Reading a nanobody interface on the RimM PRC barrel

A binder for this site must fit a surface where aromatic and aliphatic side chains lie among charged groups, on both strands and loops. Covering the greasy parts can pay, but polar groups stripped of water need new partners. The target is the PRC barrel domain of the ribosome maturation factor RimM from Campylobacter concisus. All structures and binding effects described here come from prediction, not from laboratory tests.

Target sequence: KDEFFQFDIIGLKVVENGEILGIVEDIQDNFANSLLYIKTDEVLIAAGKPKNFYIPYLERFIESVNLDSGEILVKGARDI

Starting nanobody: EVQLVESGGGLVQAGGSLRLSCVASGITISNNQMAWYRQPPGNERDWVATIIEDFLAYADSVKGRFTVSRDNAKNTLYLQMNSLEPEDTATYYCWDFKYNIWGQGTLVTVSS

A model of the two together, with the target as the first chain:
Amino acid sequence: KDEFFQFDIIGLKVVENGEILGIVEDIQDNFANSLLYIKTDEVLIAAGKPKNFYIPYLERFIESVNLDSGEILVKGARDI
Amino acid sequence: EVQLVESGGGLVQAGGSLRLSCVASGITISNNQMAWYRQPPGNERDWVATIIEDFLAYADSVKGRFTVSRDNAKNTLYLQMNSLEPEDTATYYCWDFKYNIWGQGTLVTVSS
Repeated sequence: KDEFFQFDIIGLKVVENGEILGIVEDIQDNFANSLLYIKTDEVLIAAGKPKNFYIPYLERFIESVNLDSGEILVKGARDI
Repeated sequence: EVQLVESGGGLVQAGGSLRLSCVASGITISNNQMAWYRQPPGNERDWVATIIEDFLAYADSVKGRFTVSRDNAKNTLYLQMNSLEPEDTATYYCWDFKYNIWGQGTLVTVSS
């Protein structure tokens, strides 16, 4: 994938169905696929989740990326 | 009842190997995001490795030495630890993202 695109999405707020899951902290890129490394939202940490988790950067998990609003909308990410 | 149970910890000399197991019951883990964490004595719990579907990720400190894997038939998550160093001494825990549950931990001690 593109270097500048990956750079542009670090820091975006991760939202699923109106719920904030966290912020994109880093991207692990390899030959086959990329993984988004998410800094877990404080509300979810208070509920017992670890400080970080992953979402695969795949069409089935990514609804949209909006750099202007600073958000990445995801789908199905909480169920894996 | 959903439960994760780790095993396989023990005392090993530096340079040695161990394989940890995390057996899940009450759920099927075949595609779940699962991870290994470790807590060195007197320290916070640190991330070690994650498996999600067939994707794998590792902390820099363990890359090339540790391998996470999953056996769907046995509903078990594994951590193969090679080239162990004293700094790897910790209680190792497995965690399931979907159900937000932790195992009880298994102690690994690596001696010089």

Residues are numbered sequentially along each chain, not by an antibody scheme. Substitutions are always in the binder, and each variant is built on and compared with the working design, the best so far.

Q: Binder T50 and A57, in CDR2, both lie against target Y54, while binder Y58 has no steady contact. What follows from T50R, A57T and Y58F?

A: The variant ranks far lower, and the model cannot place it reliably. Larger side chains may crowd target Y54, though no substitution is tested alone.

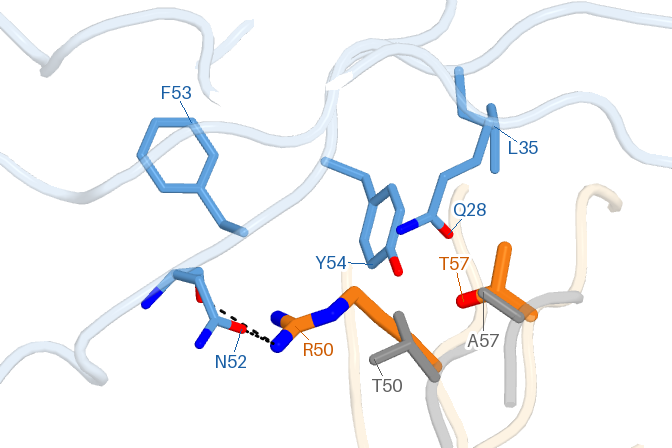
T50R and A57T near target L35 and Y54, with old side chains gray, new ones orange and target residues blue. The close-ups each come from a single predicted structure, whose polar contacts are dashed; a bond that most other predictions lack is treated as absent in the text.

Q: Consider Q33R, I52L and F97H. In CDR1, Q33 touches target Y54 and hydrogen-bonds to its backbone. I52 meets target P56 and I80. In CDR3, F97 contacts target F53 and R78 and bonds through its backbone to K49. How does the variant fare?

A: Predicted affinity decreases sharply, with no dependable binding mode. Arginine may be too long to reproduce the glutamine's bond.

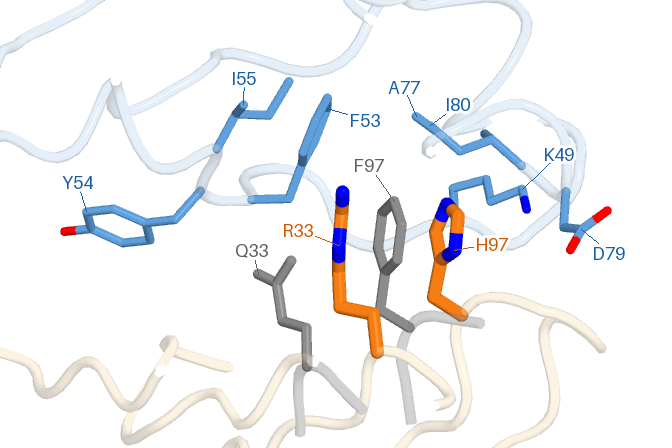
F97H and Q33R beside target F53, Y54 and I80.

Q: Binder E53 forms a salt bridge with target R60 and touches I80, and Q33 bonds to target Y54. What do S30A, Q33E and E53D do?

A: Computed binding goes far down, and the pose is uncertain. Glutamate lacks glutamine's hydrogen-bond donor, and the shorter aspartate may not reach target R60.

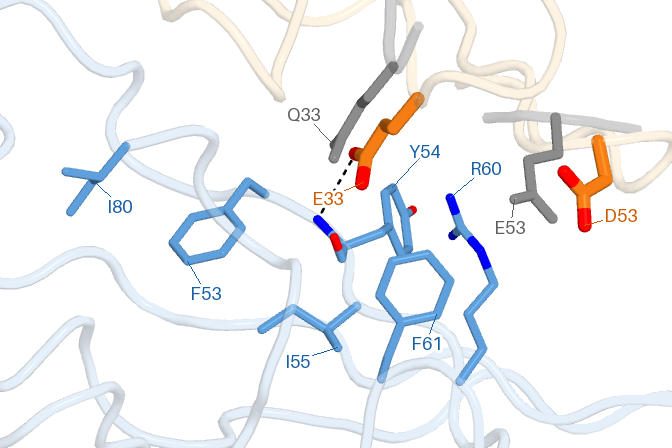
Q33E and E53D near target Y54, R60 and I80.

Q: Next come N32F, F55H and N100T. N32 grazes target I80, F55 covers target N33, L35, P56 and L58, and N100 touches target K49 and bonds to the A47 backbone. What is predicted?

A: The calculation strongly disfavors the variant and finds no convincing pose. Histidine may be too polar for a largely hydrophobic patch.

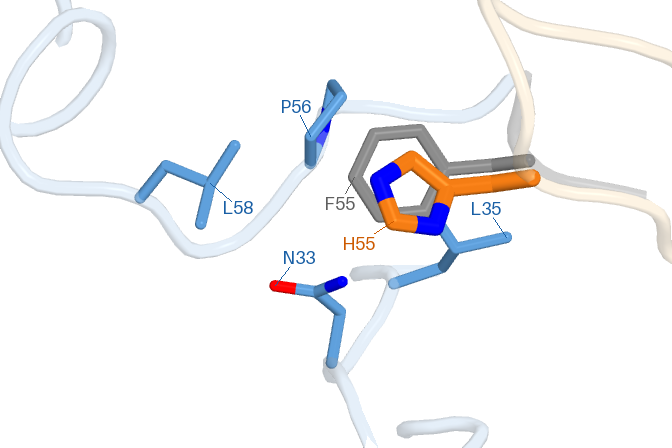
F55H, laid onto the earlier pose, with target N33, L35, P56 and L58.

Q: Binder N31 brushes target I80, Q33 engages target Y54, and F97 lies against target F53 and R78. Where do N31Y, Q33W and F97H rank?

A: They rank lower. W33 reaches target F53, I55, A77 and I80, and H97 bonds to the target backbone at A77 and I80. However, binder positions 33, 50 and 57 all lose target Y54, which probably outweighs the gains.

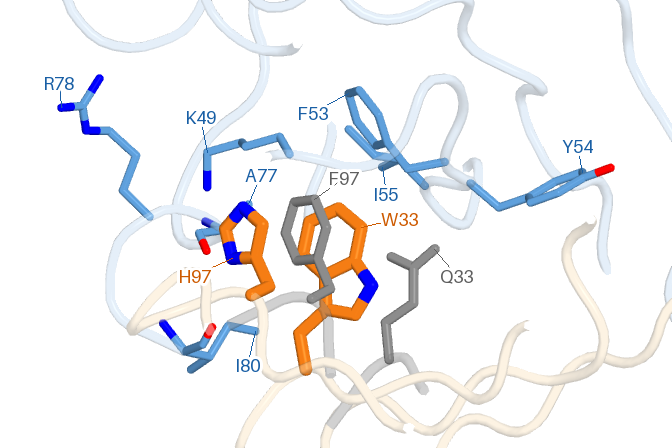
F97H and Q33W among target F53, Y54, A77 and I80.

Q: What about Q33F, A57D and F97H, which replace two neighbors of target Y54 and the ring against target F53?

A: This set is predicted to destabilize the complex greatly, leaving its geometry unresolved. Phenylalanine cannot make a side-chain hydrogen bond, and aspartate would put a charge against an aromatic ring.

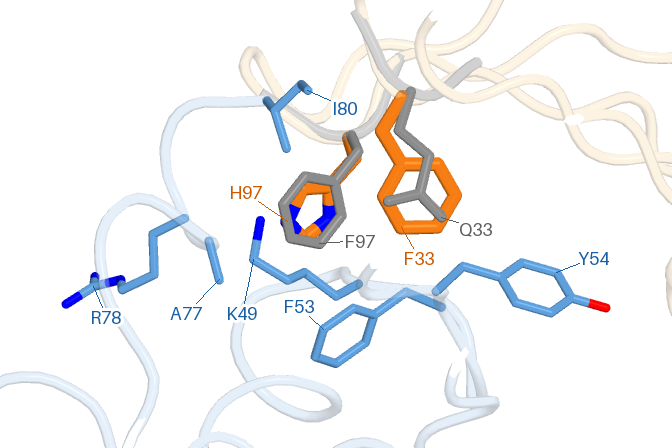
F97H and Q33F, laid onto the earlier pose, near target F53 and Y54.

Q: F55 covers the patch around target L35, L56 only skims that residue, and F97 touches target F53 and R78. What happens with F55Y, L56I and F97L?

A: Predicted affinity is about unchanged, and the working design stays. Y55 bonds to target N33 but leaves P56 and L58, while L97 retains only target F53. Binder Y37 gains hydrogen bonds to target N52 as binder N100 loses its bond to A47. Gains and losses seem to cancel.

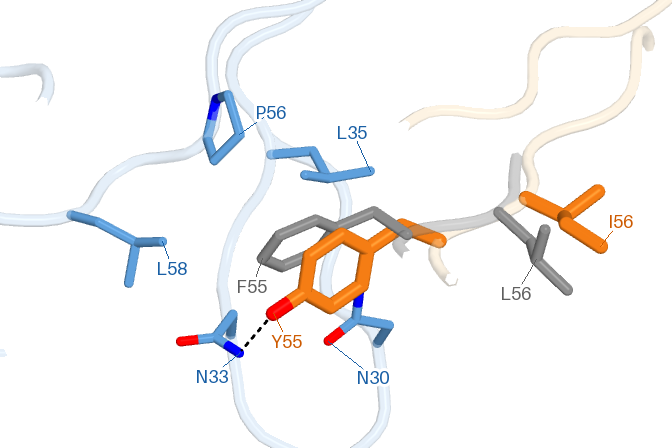
F55Y and L56I beside target N33, L35 and P56.

Q: Binder Q33 and N100 bond to the target backbone at Y54 and A47, and Y58 has no regular partner. How do Q33N, Y58T and N100W compare?

A: Computed binding goes down. Binder N33 keeps the bond, and W100 reaches target L21, L44, K49, A77 and R78. The pose shifts, however, costing contacts at binder I52, A57 and F97. Accommodating the bulky tryptophan may displace the rest of the interface.

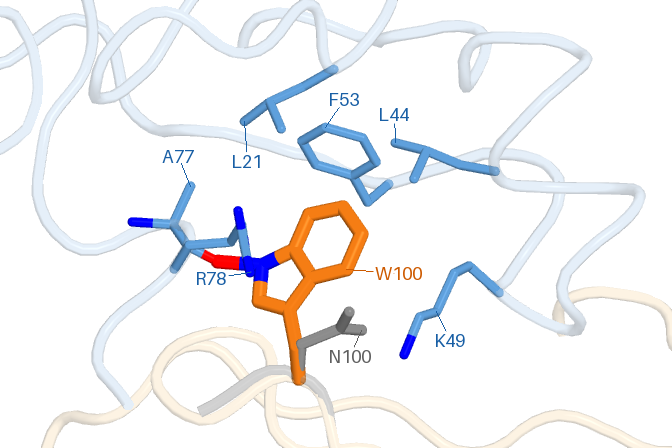
N100W near target L21, L44, K49 and R78, with the old binder laid onto the new pose.

Q: F55V, W95I and N100Y replace residues that touch target L35, P50 and K49, respectively. What is the result?

A: The variant ranks much lower and has no trustworthy placement. Valine and isoleucine may cover too little of the surface that the two rings occupied.

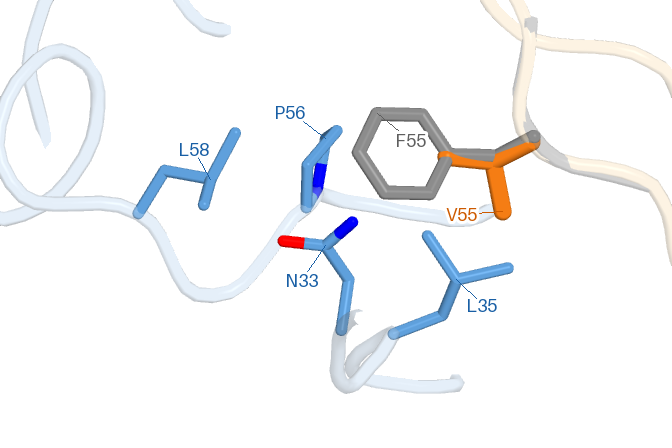
F55V, laid onto the earlier pose, facing target L35, P56 and L58.

Q: F55 sits on the target's L35 patch, F97 against target F53 and R78, and N100 beside target K49. What do F55L, F97H and N100D bring?

A: Predicted affinity increases, and all three carry forward into a new working design. L55 keeps target N33, L35 and P56, H97 bonds to the target I80 backbone, and D100 forms a salt bridge with target K49. Framework Y37 gains bonds to target N52, and binder W47 meets the target's own Y37. The new charge pair plausibly helps, but is not isolated. Since F97H also appears in lower-ranked variants, it is no guarantee of improvement.

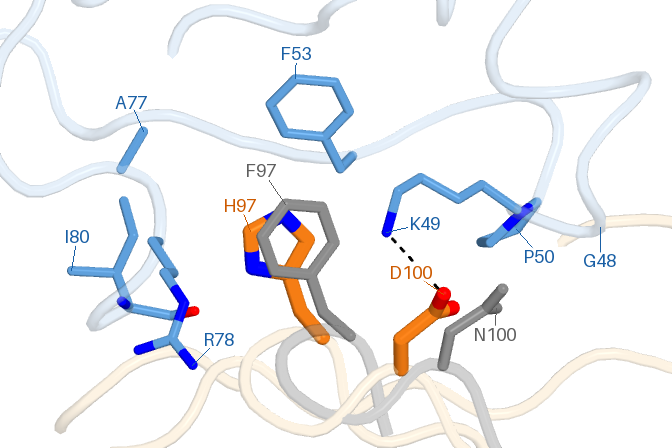
F97H and N100D with target K49, F53 and I80.

Q: Binder T50 touches target Y54, I52 touches target P56 and I80, and E53 pairs with target R60. How are T50V, I52M and E53D judged?

A: They are heavily disfavored by the calculation, which cannot settle on a pose. Even these conservative changes remove a hydroxyl, a branch and some reach, suggesting that CDR2 fits closely.

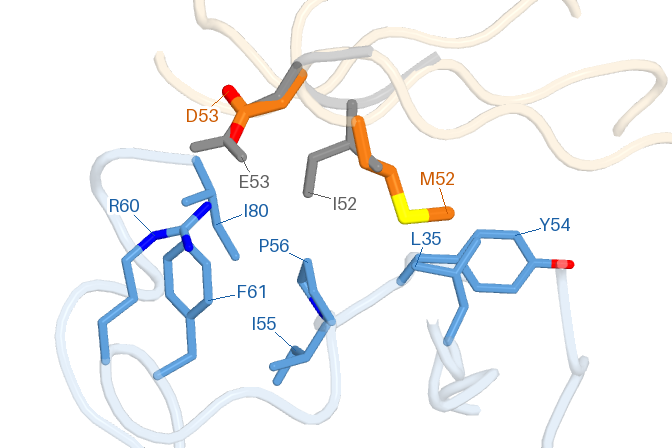
I52M and E53D, laid onto the earlier pose, near target P56, R60 and I80.

Q: Q33 and A57 flank target Y54, and K98 rests against target D79. What comes of Q33I, A57I and K98Y?

A: Computed binding drops steeply, and no reliable complex emerges. Isoleucine cannot replace the glutamine's bond and may be too large at 57, while tyrosine removes a positive charge beside an acid.

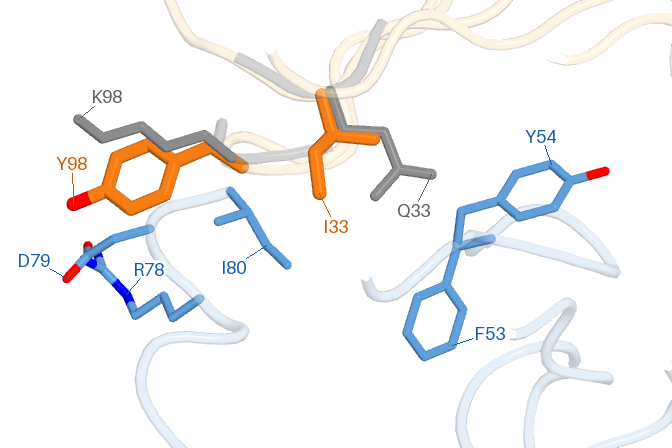
Q33I and K98Y, laid onto the earlier pose, near target Y54 and D79.

Q: T50, I52 and L55 line the target surface formed by Y54, P56 and L35. What is expected of T50L, I52R and L55Y?

A: The variant ranks far lower, with its position in doubt. Tyrosine at 55 was tolerated earlier, so suspicion falls more on crowding at 50 or a charge at the hydrophobic position 52.

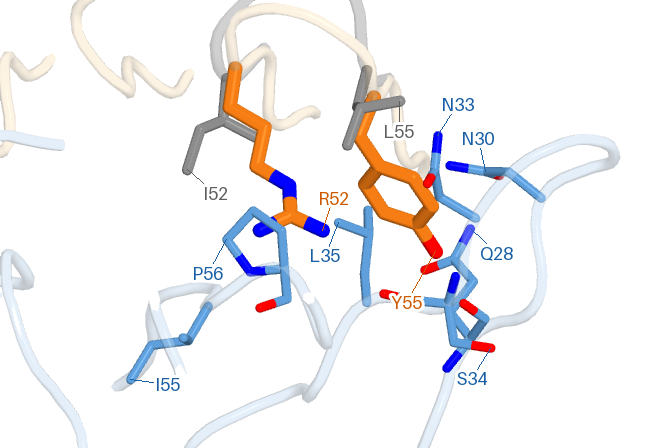
L55Y and I52R, laid onto the earlier pose, near target N33, L35 and P56.

Q: H97 touches target F53 and I80 and bonds to the I80 backbone. Binder N32 grazes target I80, and Y99 has no steady partner. What about N32D, H97Q and Y99H?

A: They are predicted to stabilize the complex greatly, and this becomes the working design. Q97 bonds to the target backbone at both A77 and I80. Binder K98 gains contact with target I80, while L55 loses target N33. D32 and H99 still make little or no contact, so the flexible glutamine amide is the likeliest contributor, though that is an inference.

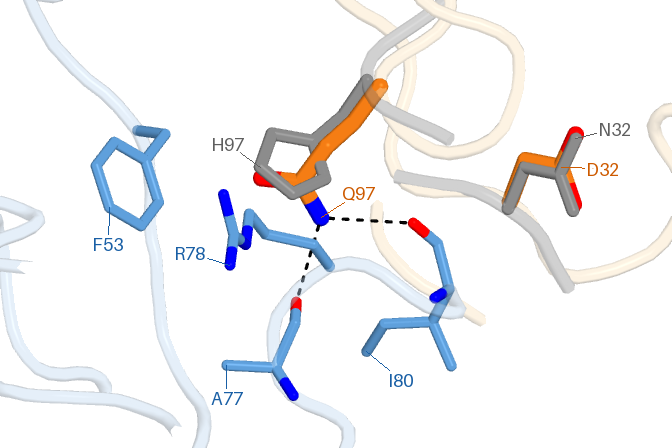
H97Q and N32D near target F53, A77 and I80.

Q: E53 pairs with target R60, Q97 bonds to target A77 and I80, and K98 touches target D79 and I80, bonding backbone to backbone with the latter. How do E53D, Q97H and K98R fare?

A: Predicted affinity decreases. D53 loses the salt bridge, consistent with insufficient reach, and H97 lies against target F53 and R78 without the backbone bonds. R98 gains a salt bridge and a hydrogen bond with target D79, apparently too little compensation.

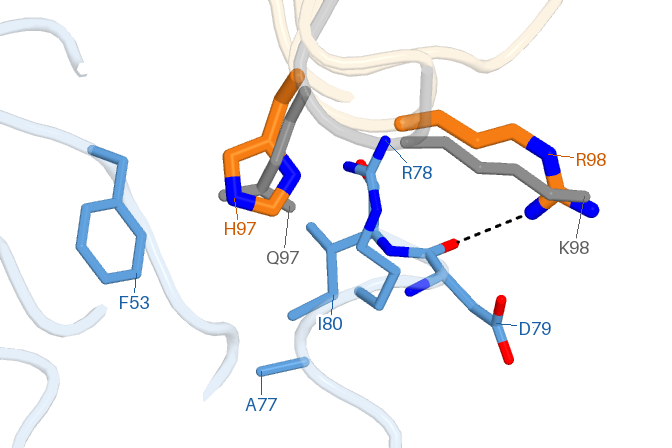
Q97H and K98R beside target F53, R78 and D79.

Q: Q33A, L55M and Q97Y alter the residues engaging target Y54, target L35, and the target backbone at A77 and I80, respectively. What does the calculation find?

A: It strongly disfavors the variant. A33 turns to target I80, Y97 takes over bonding to the target Y54 backbone, and M55 adds target N33 and P56. Binder Y37, R45 and W47 each lose an interaction. Extra contact at 55 seems unable to offset the disrupted hydrogen bonding.

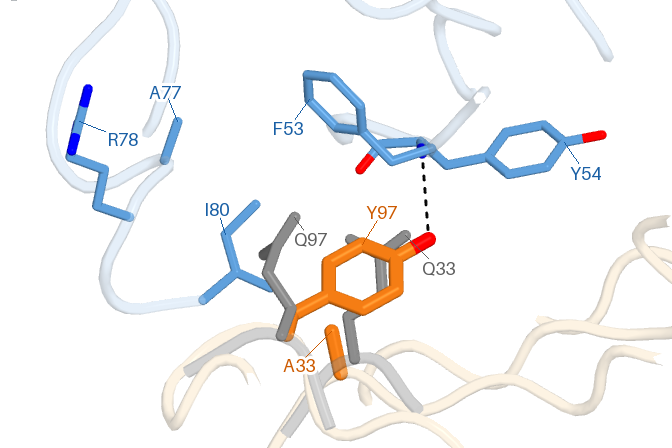
Q97Y and Q33A among target F53, Y54, A77 and I80.

Q: Binder E53 pairs with target R60, A57 touches target Y54, and W95 lies on target P50. What follows from E53V, A57D and W95Y?

A: Computed binding goes far down, without a credible pose. Valine cannot form the salt bridge, aspartate may suit the Y54 ring poorly, and tyrosine offers proline less surface.

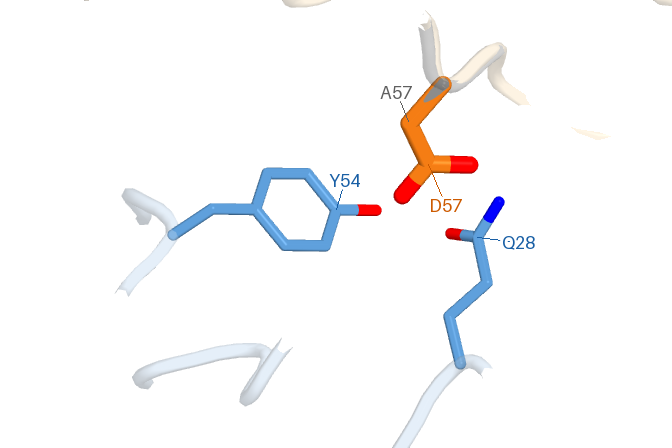
A57D, laid onto the earlier pose, near target Q28 and Y54.

Q: T50, E53 and L55 meet target Y54, R60 and L35, respectively. Where do T50K, E53Y and L55S rank?

A: They rank much lower, and the model is unsure how the variant would sit. Crowding at 50, a lost charge pair and reduced hydrophobic cover could each contribute.

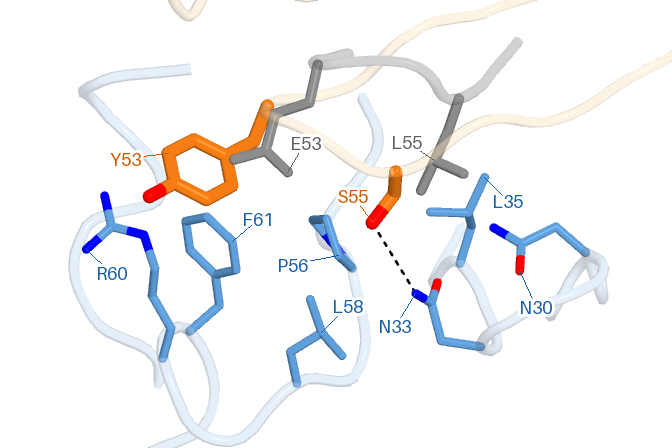
L55S and E53Y near target L35, P56 and R60.

The best design overall carries N32D, F55L, F97Q, Y99H and N100D. It ranks far higher than the start, and its interface is predicted with confidence.

Final sequence: EVQLVESGGGLVQAGGSLRLSCVASGITISNDQMAWYRQPPGNERDWVATIIEDLLAYADSVKGRFTVSRDNAKNTLYLQMNSLEPEDTATYYCWDQKHDIWGQGTLVTVSS

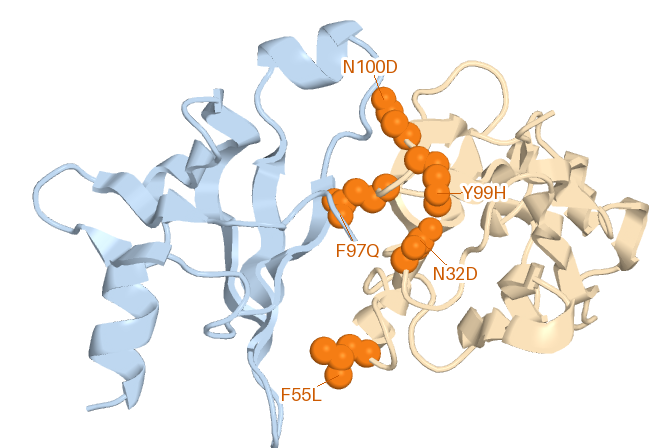
The final complex, with the target pale blue, the binder pale orange and side chains that differ from the start as orange spheres.

The predictions favor a close fit around target Y54, with glutamine at binder 33 bonding to its backbone and small T50 and A57 alongside W47. Every variant altering 33, 50 or 57 ranks lower, though always with other substitutions present. Nearby, the favored design has hydrophobic I52 against target P56 and I80, and leucine at 55 against target L35. Binder W95 and W102 cover target P50, and binder Y37 bonds to target N52.

Among polar contacts, the calculation favors glutamine at 97 for the target backbone at A77 and I80, with K98 beside it. Acids answer the target's positive charges: binder E53 pairs with R60, D100 with K49, and E44 and D46 with K51. The changes to avoid, on these predictions, are added bulk or charge around target Y54, a shorter or neutral residue at 53, small or strongly polar residues at 55, and large rings at 33 or 100, whose extra contacts can come with losses elsewhere.